User: How can a small protein grip a helical surface where exposed hydrophobic patches lie among charged side chains? The target is a MazG-like NTP pyrophosphohydrolase domain protein from a Chlorobiota bacterium, and the binder has 94 residues.

Target sequence: MVDEAKELIDTIHGKGTDIQDAFRAYQDTHFIKRTPEFFCLELCGEAGELANLEKKLWKGKDIPLEDVESEIADVYIALHNYANARGISLEKVVREKLAKIEQKRSKHQQDGTIY

Starting binder: GLSVANFSSDKAYKKAQDLADFFQDILENAEELGVDEVDLSMSRLILKQLNFVMKYIEKYPEPELDDEVKRKILKFIDNAEDNKDDILEERRRR

Folding the sequences together gives this model.
């Protein structure tokens, strides 16, 4: 495992859980209870809006950075609310996935292929 | 068009289905139609989103759909409609 991958995985440790717990507390205290399907609908919708902005940029339209910033924030928020509704630890699953990604990347480097 | 005020599950489902049929046709006939790779990628995404919306409507019939859920569903439909119009406009310019 390269130093940058280890440092990323170690940096996430403990920090992802604090953010996710704060989202849960805010959502549980001040908003009506919603199903995981509701937050999945929101997550997919906001990701779709981000994709639409990128399509417009690809096609040469002048899109204000503020619009992109707004959509990425909405994606981030919806992701945390969905994970909380499903009881998924984002920190745990991301750290595990990053380890697998690095393993695959390292194997490609060993084999002289691109990942 | 369809709005929160005149929303019905049957209308929303029908619109999503018609749009899904359009994007499915784009994907099946992409080479013949000359659709570029960006529009194909968006079409794949939108088709998956429309299928999800239709399943959501099937699972949560209208008495359980509050105005916020209706707005979210309509956002998918409106986005799909806008992308369909963009594809059709680009083909006219050829």
């Amino acid at each position: 495992m390269v130093d940058e991958a280890k440092e990323l995985i170690d940096t996430i440790h403990g920090k992802g859980t604090d953010i996710q717990d704060a989202f849960r507390a805010y959502q549980d205290t001040h908003f009506i209870k919603r199903t995981p399907e509701f937050f999945c609908l929101e997550l997919c919708g906001e990701a779709g809006e981000l994709a639409n902005l990128e399509k417009k940029l690809w096609k040469g339209k002048d899109i204000p950075l503020e619009d992109v910033e707004s959509e990425i924030a909405d994606v981030y928020i919806a992701l945390h609310n969905y994970a909380n509704a499903r009881g998924i630890s984002l920190e745990k699953v991301v750290r595990e996935k990053l380890a697998k990604i690095e393993q695959k990347r390292s194997k490609h480097q060993q084999d002289g292929t691109i990942y | 068009g369809l709005s929160v005020a005149n929303f019905s599950s049957d209308k929303a489902y029908k619109k999503a289905q018609d749009l899904a049929d359009f994007f499915q046709d784009i994907l099946e006939n992409a080479e013949e139609l000359g659709v570029d790779e960006v529009d194909l990628s968006m079409s794949r995404l939108i088709l998956k989103q429309l299928n999800f919306v239709m399943k959501y409507i099937e699972k949560y019939p209208e008495p359980e759909l509050d105005d916020e859920v209706k707005r979210k569903i309509l956002k998918f439909i409106d986005n799909a409609e806008d992308n369909k119009d963009d594809i059709l406009e680009e083909r006219r310019r050829r």

Advisor: It has to cover those patches while accommodating the charges around them. All structures and binding effects here are predicted, not measured. Each round mutates the binder, starting from the best design so far, and is judged against that design.

User: The first round changes Asp39 to Glu, Met42 to Lys, Tyr56 to Met and Lys72 to Gln. Asp39 pairs with target Lys59, Met42 lies against Ala51, Asn52 and Lys55, Tyr56 against Glu37 and Leu41, and Lys72 against Phe38, Leu41 and Glu42. Does binding improve?

Advisor: No, predicted binding is far worse. No reliable bound structure emerges, so no single mutation can be blamed.

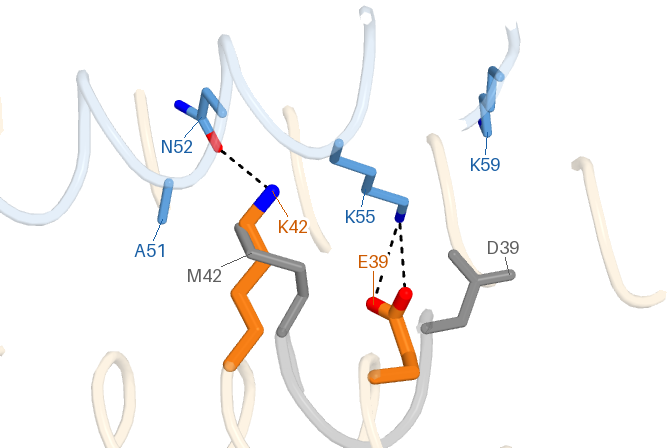
Met42 to Lys and Asp39 to Glu near target Asn52, Lys55 and Lys59, with old side chains gray, new ones orange and target residues blue. Dashes in these pictures mark polar contacts in a single prediction; some don't hold up in repeat predictions, and the text doesn't count them.

User: Comment on Val38 to Arg, Asp39 to Glu, Glu68 to Arg and Lys72 to Tyr. Val38 contacts target Lys55, Trp58 and Lys59, and Glu68 contacts Phe38.

Advisor: They disfavor binding in the prediction. The placement is again uncertain, though an arginine beside target lysines could be repelled.

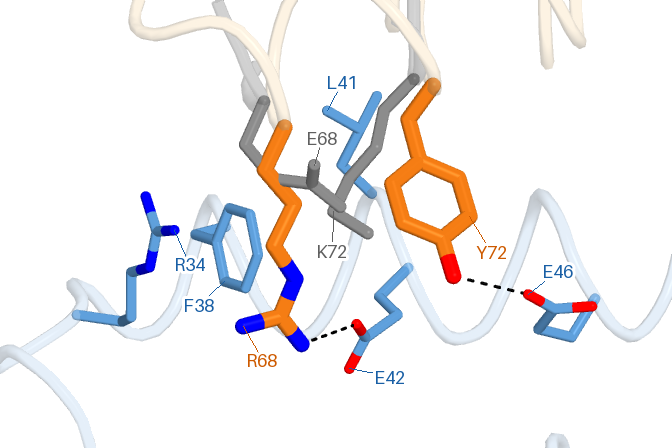
Lys72 to Tyr and Glu68 to Arg near target Arg34, Phe38 and Glu42.

User: Would Glu68 to Ile with Phe76 to Val hurt the grip? Phe76 covers target Leu41, Cys44 and Gly45.

Advisor: No, predicted binding improves, and both are kept. Ile68 still meets Phe38, Val76 only grazes its patch, and binder Gln49 and Lys75 gain contact with target Cys44 and Gly45. Less bulk may let the helices settle closer, but neither mutation is tested alone.

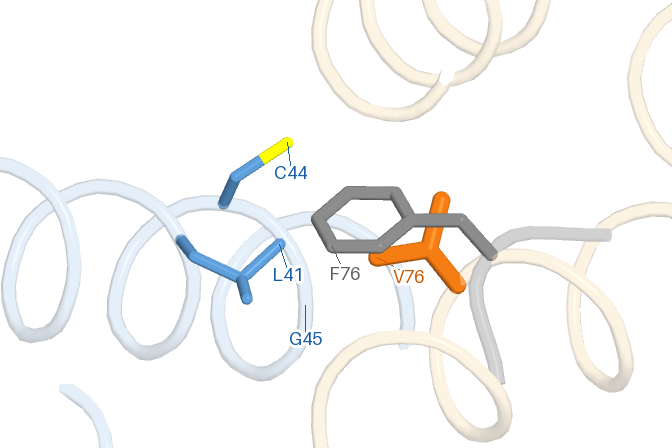
Phe76 to Val beside target Leu41, Cys44 and Gly45.

User: What's the outcome of Gln49 to His? The glutamine hydrogen-bonds to the backbone of target Cys44.

Advisor: No meaningful shift is predicted, so it is set aside. Histidine makes the same bond, apparently an even trade.

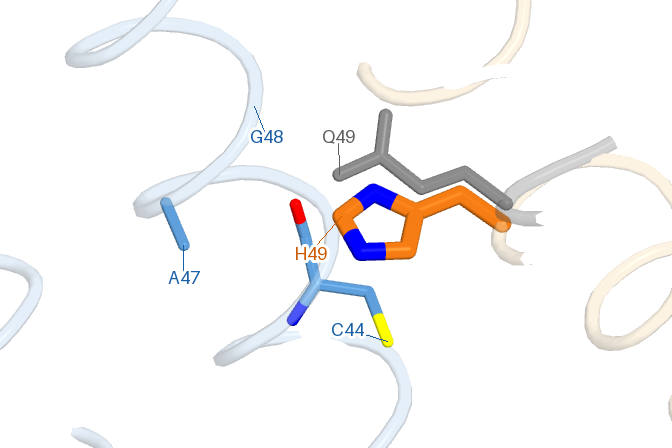
Gln49 to His beside target Cys44, Ala47 and Gly48.

User: Does Gln49 to His together with Ile46 to His bind better? Ile46 has no stable partner.

Advisor: Yes, predicted binding goes up, and both carry forward. His46 hydrogen-bonds to target Asn52. Since His49 alone is neutral, this new polar contact probably accounts for the gain.

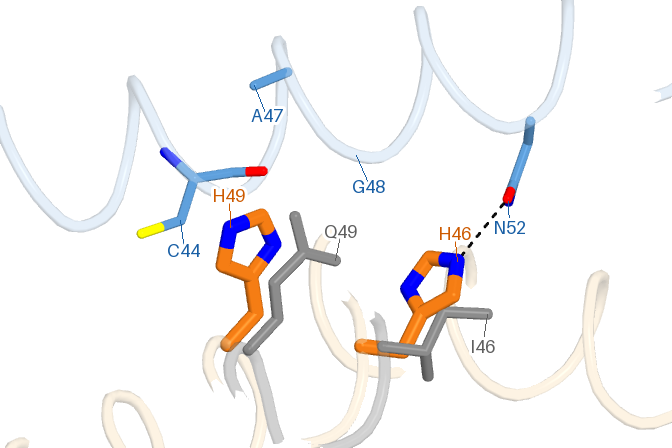
Gln49 to His and Ile46 to His near target Cys44, Gly48 and Asn52.

User: Comment on His49 to Leu, Tyr56 to Asp, Tyr60 to Asn and Asp82 to Asn. Besides the contacts at 49 and 56, Tyr60 brushes target Thr35 and Glu37, and Asp82 pairs with Lys56.

Advisor: They strongly disfavor modelled binding. Leu49 cannot make the backbone bond, Asp56 hardly reaches target Glu37 and Leu41, Asn60 has no partner, and Asn82 loses the salt bridge. Any of these losses could contribute.

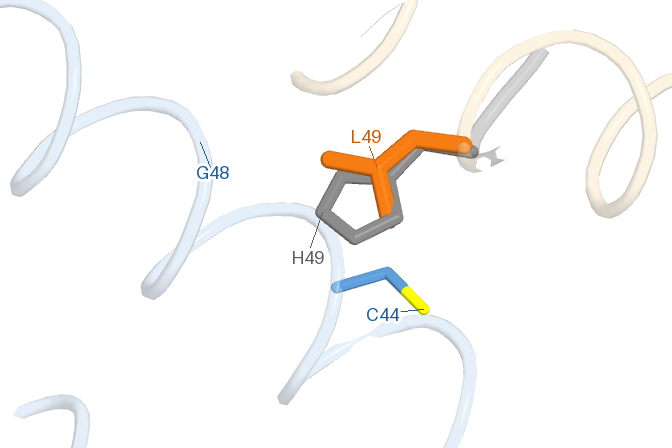
His49 to Leu beside target Cys44 and Gly48.

User: Would Phe52 to Tyr hurt? The ring rests on target Cys40 and Leu41.

Advisor: No, it is predicted to help, and it is kept. Tyrosine retains those contacts, reaches Cys44 and hydrogen-bonds to the Glu37 backbone. The hydroxyl likely anchors a ring that already fits.

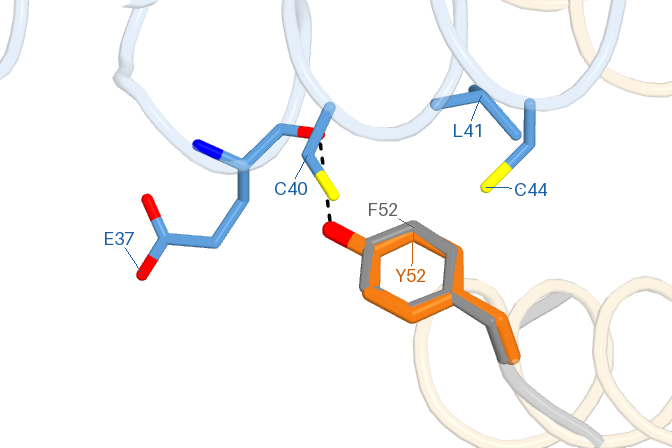
Phe52 to Tyr among target Glu37, Cys40, Leu41 and Cys44.

User: What comes of Asn79 to His? Asn79 lies against target Gly48 and Glu49 and hydrogen-bonds to Asn52 and the Gly45 backbone.

Advisor: A large predicted reduction. Histidine bonds to Glu49 but gives up Gly45 and Gly48, and binder Lys75, Asp82 and Asp86 lose salt bridges. Glycines leave the target backbone exposed, and the ring may be too bulky to nestle against it.

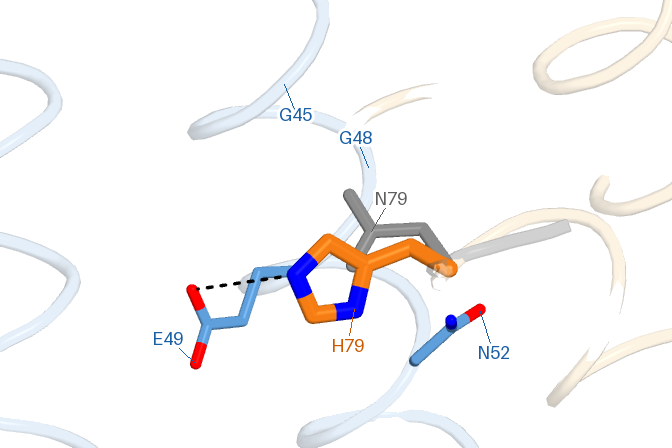
Asn79 to His near target Gly45, Gly48, Glu49 and Asn52.

User: Do Ile68 to Glu and Asn83 to Leu improve binding? Ile68 contacts target Phe38, and Asn83 hydrogen-bonds to Lys55.

Advisor: No, predicted binding stays about the same, and neither is kept. Glu68 skims Arg34 and Phe38, while Leu83 leans on Lys55. A new salt bridge from binder Asp86 to that lysine may offset the lost bond.

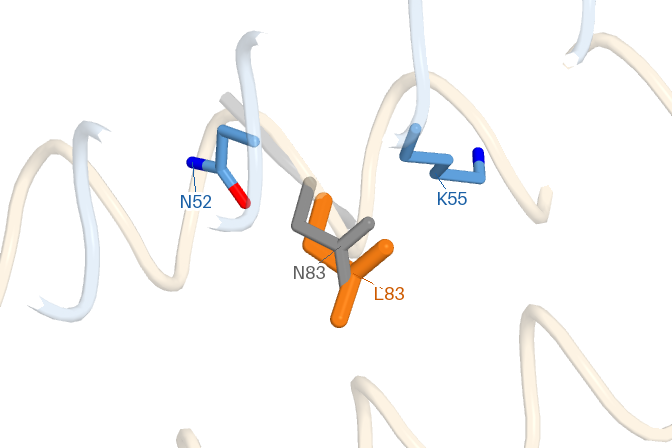
Asn83 to Leu beside target Asn52 and Lys55.

User: Comment on Arg44 to Lys, where the arginine has no lasting target contact.

Advisor: It neither favors nor disfavors predicted binding, so Arg44 stays. Lysine keeps the charge and likewise finds no partner.

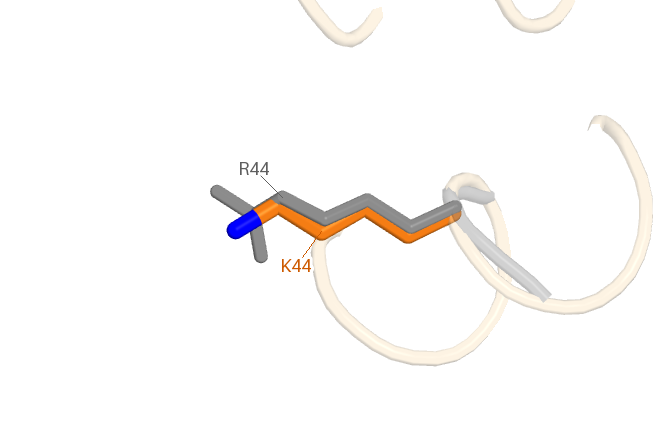
Arg44 to Lys, with no target residue close enough to draw.

User: Would Leu27 to Val, Met42 to Val, Leu65 to Gln and Ile68 to Glu hurt? Only Met42, on target Ala51, Asn52 and Lys55, and Ile68, on Phe38, make steady contact.

Advisor: No, computed binding improves, and the set carries forward. Val42 keeps only Lys55, and Glu68 still meets Phe38. Binder Val38 regains Lys55, while Asp39 and Glu90 pair with target Lys59. A smaller residue at 42 may let its neighbors approach, but the credit cannot be divided.

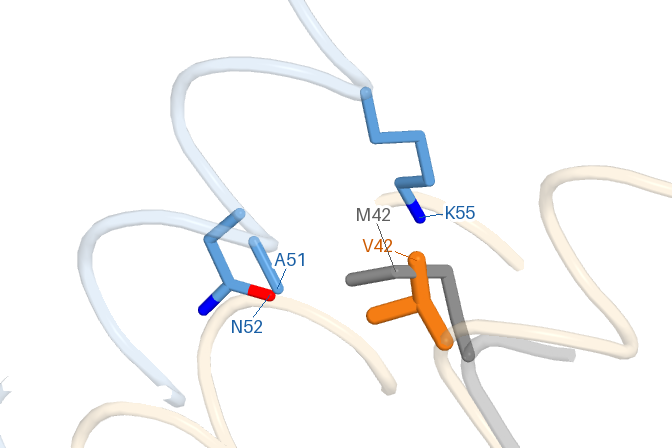
Met42 to Val near target Ala51, Asn52 and Lys55.

User: What's the outcome of Tyr56 to Trp, at the ring covering target Glu37 and Leu41?

Advisor: A predicted reduction. Tryptophan keeps both contacts, but binder Tyr52 loses target Cys44 and Tyr60 loses Glu37. The larger ring probably displaces its neighbors.

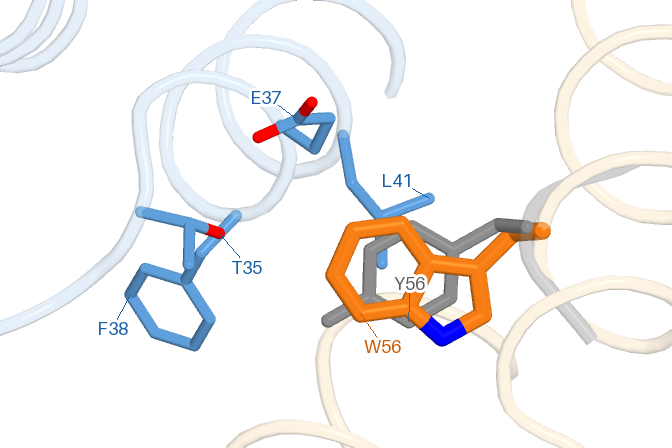
Tyr56 to Trp near target Glu37, Phe38 and Leu41.

User: Do Val53 to Ala and Glu68 to Gln strengthen binding? Val53 just grazes target Leu41, and Glu68 lies on Phe38.

Advisor: No, the prediction is about level, and neither is adopted. Both contacts persist, suggesting that position 68 needs no charge to meet Phe38.

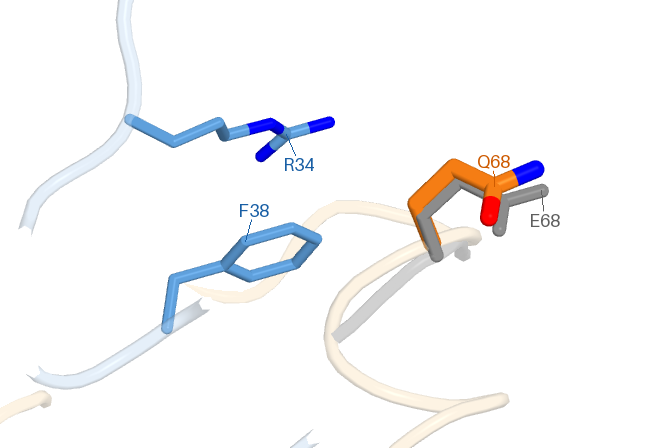
Glu68 to Gln beside target Arg34 and Phe38.

User: Comment on Lys75 to Pro. The lysine crosses target Gly45 and forms salt bridges with Glu46, Glu49 and Glu71.

Advisor: It disfavors predicted binding. Proline loses those bridges, and binder Tyr52 loses its backbone bond. Both the missing charge and a distorted helix could matter.

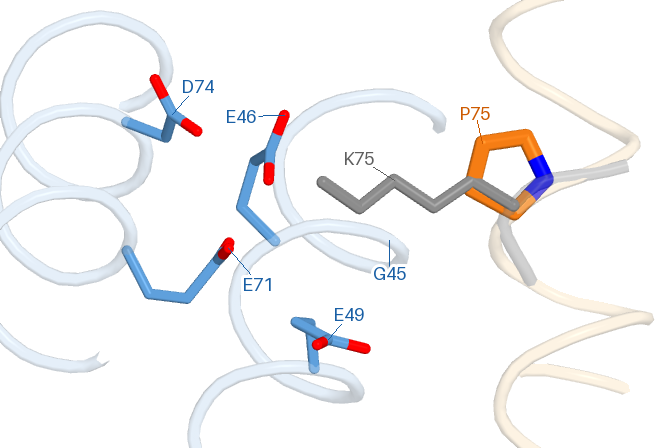
Lys75 to Pro facing target Glu46, Glu49 and Glu71.

User: Would Lys75 to Ser with Glu90 to Val hurt? Glu90 pairs with target Lys59.

Advisor: Yes, they are expected to weaken binding. Ser75 only brushes target Gly45, and Val90 has no partner. Lost charge pairing at either position could explain it.

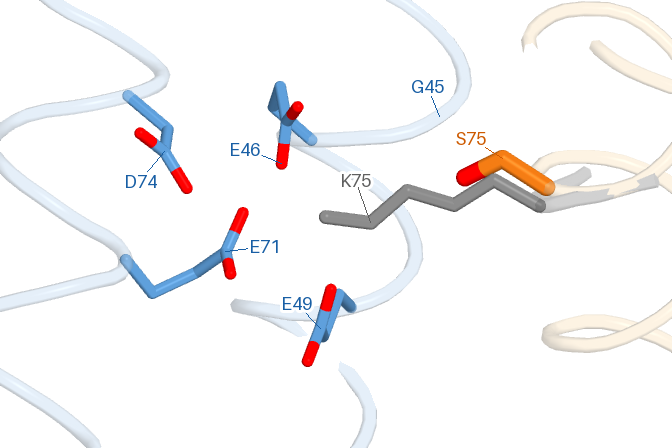
Lys75 to Ser facing target Glu46, Glu49 and Glu71.

User: What comes of Tyr52 to Pro with Ile87 to Leu? Tyr52 bonds to target Glu37 and covers Cys40, Leu41 and Cys44, while Ile87 skims Lys55.

Advisor: A large predicted reduction. Pro52 loses the bond and most of the packing, while Leu87 behaves like isoleucine. Proline within a helix is the likelier cause, though it is not isolated.

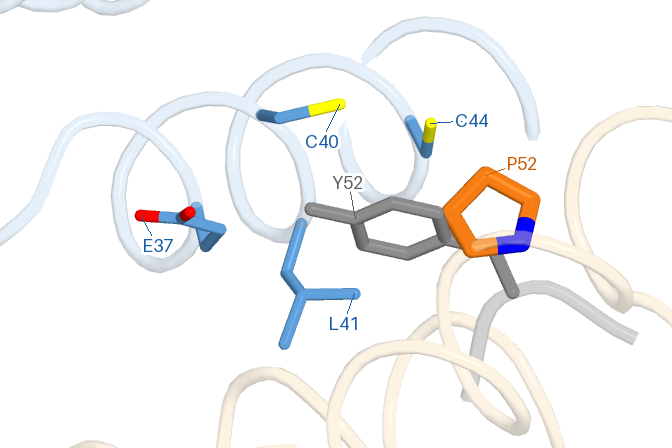
Tyr52 to Pro near target Glu37, Cys40, Leu41 and Cys44.

User: Do Asp36 to Lys, Val42 to Ile, His46 to Asn and Lys75 to Glu help? Asp36 pairs with target Lys59, Val42 contacts Lys55, His46 meets Gly48 and Asn52, and Lys75 binds the glutamates.

Advisor: No, predicted binding is far worse. Ile42 keeps its contact, but Lys36 and Asn46 have none, and Glu75 sits among like charges. The charge reversals plausibly contribute.

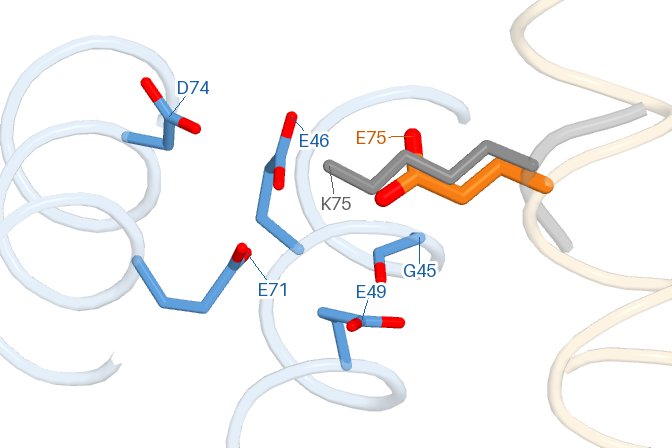
Lys75 to Glu facing target Glu46, Glu49 and Glu71.

User: Which design is best overall, and what does this target want?

Advisor: The design from round eleven has far better predicted binding than the start, with a confidently modelled interface. It carries Val27, Val42, His46, His49, Tyr52, Gln65 and Val76, with position 68 back to Glu.

Final binder: GLSVANFSSDKAYKKAQDLADFFQDIVENAEELGVDEVDLSVSRLHLKHLNYVMKYIEKYPEPEQDDEVKRKILKVIDNAEDNKDDILEERRRR

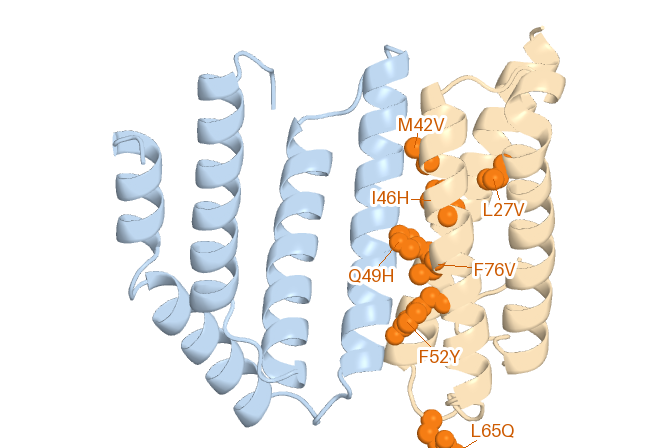
The final complex, with the target pale blue, the binder pale orange and changed side chains as orange spheres.

The predictions favor tyrosines at binder positions 52 and 56 over the patch around target Leu41, with Tyr52 also bonding to the backbone. Along the exposed stretch from target Cys44 to Asn52, they favor hydrogen-bonding side chains: His46, His or Gln at 49, and the compact Asn79. Valines at 42 and 76 suit the interface, though each arrives with other mutations.

Around that core, the favored design matches charges. Binder Lys72 and Lys75 face target glutamates, while Asp36, Asp39 and Glu90 face target lysines. Positions 44 and 68 appear tolerant. The predictions argue against larger rings at 56 or 79, proline in the contacting helices, and removing or reversing the charge at 75.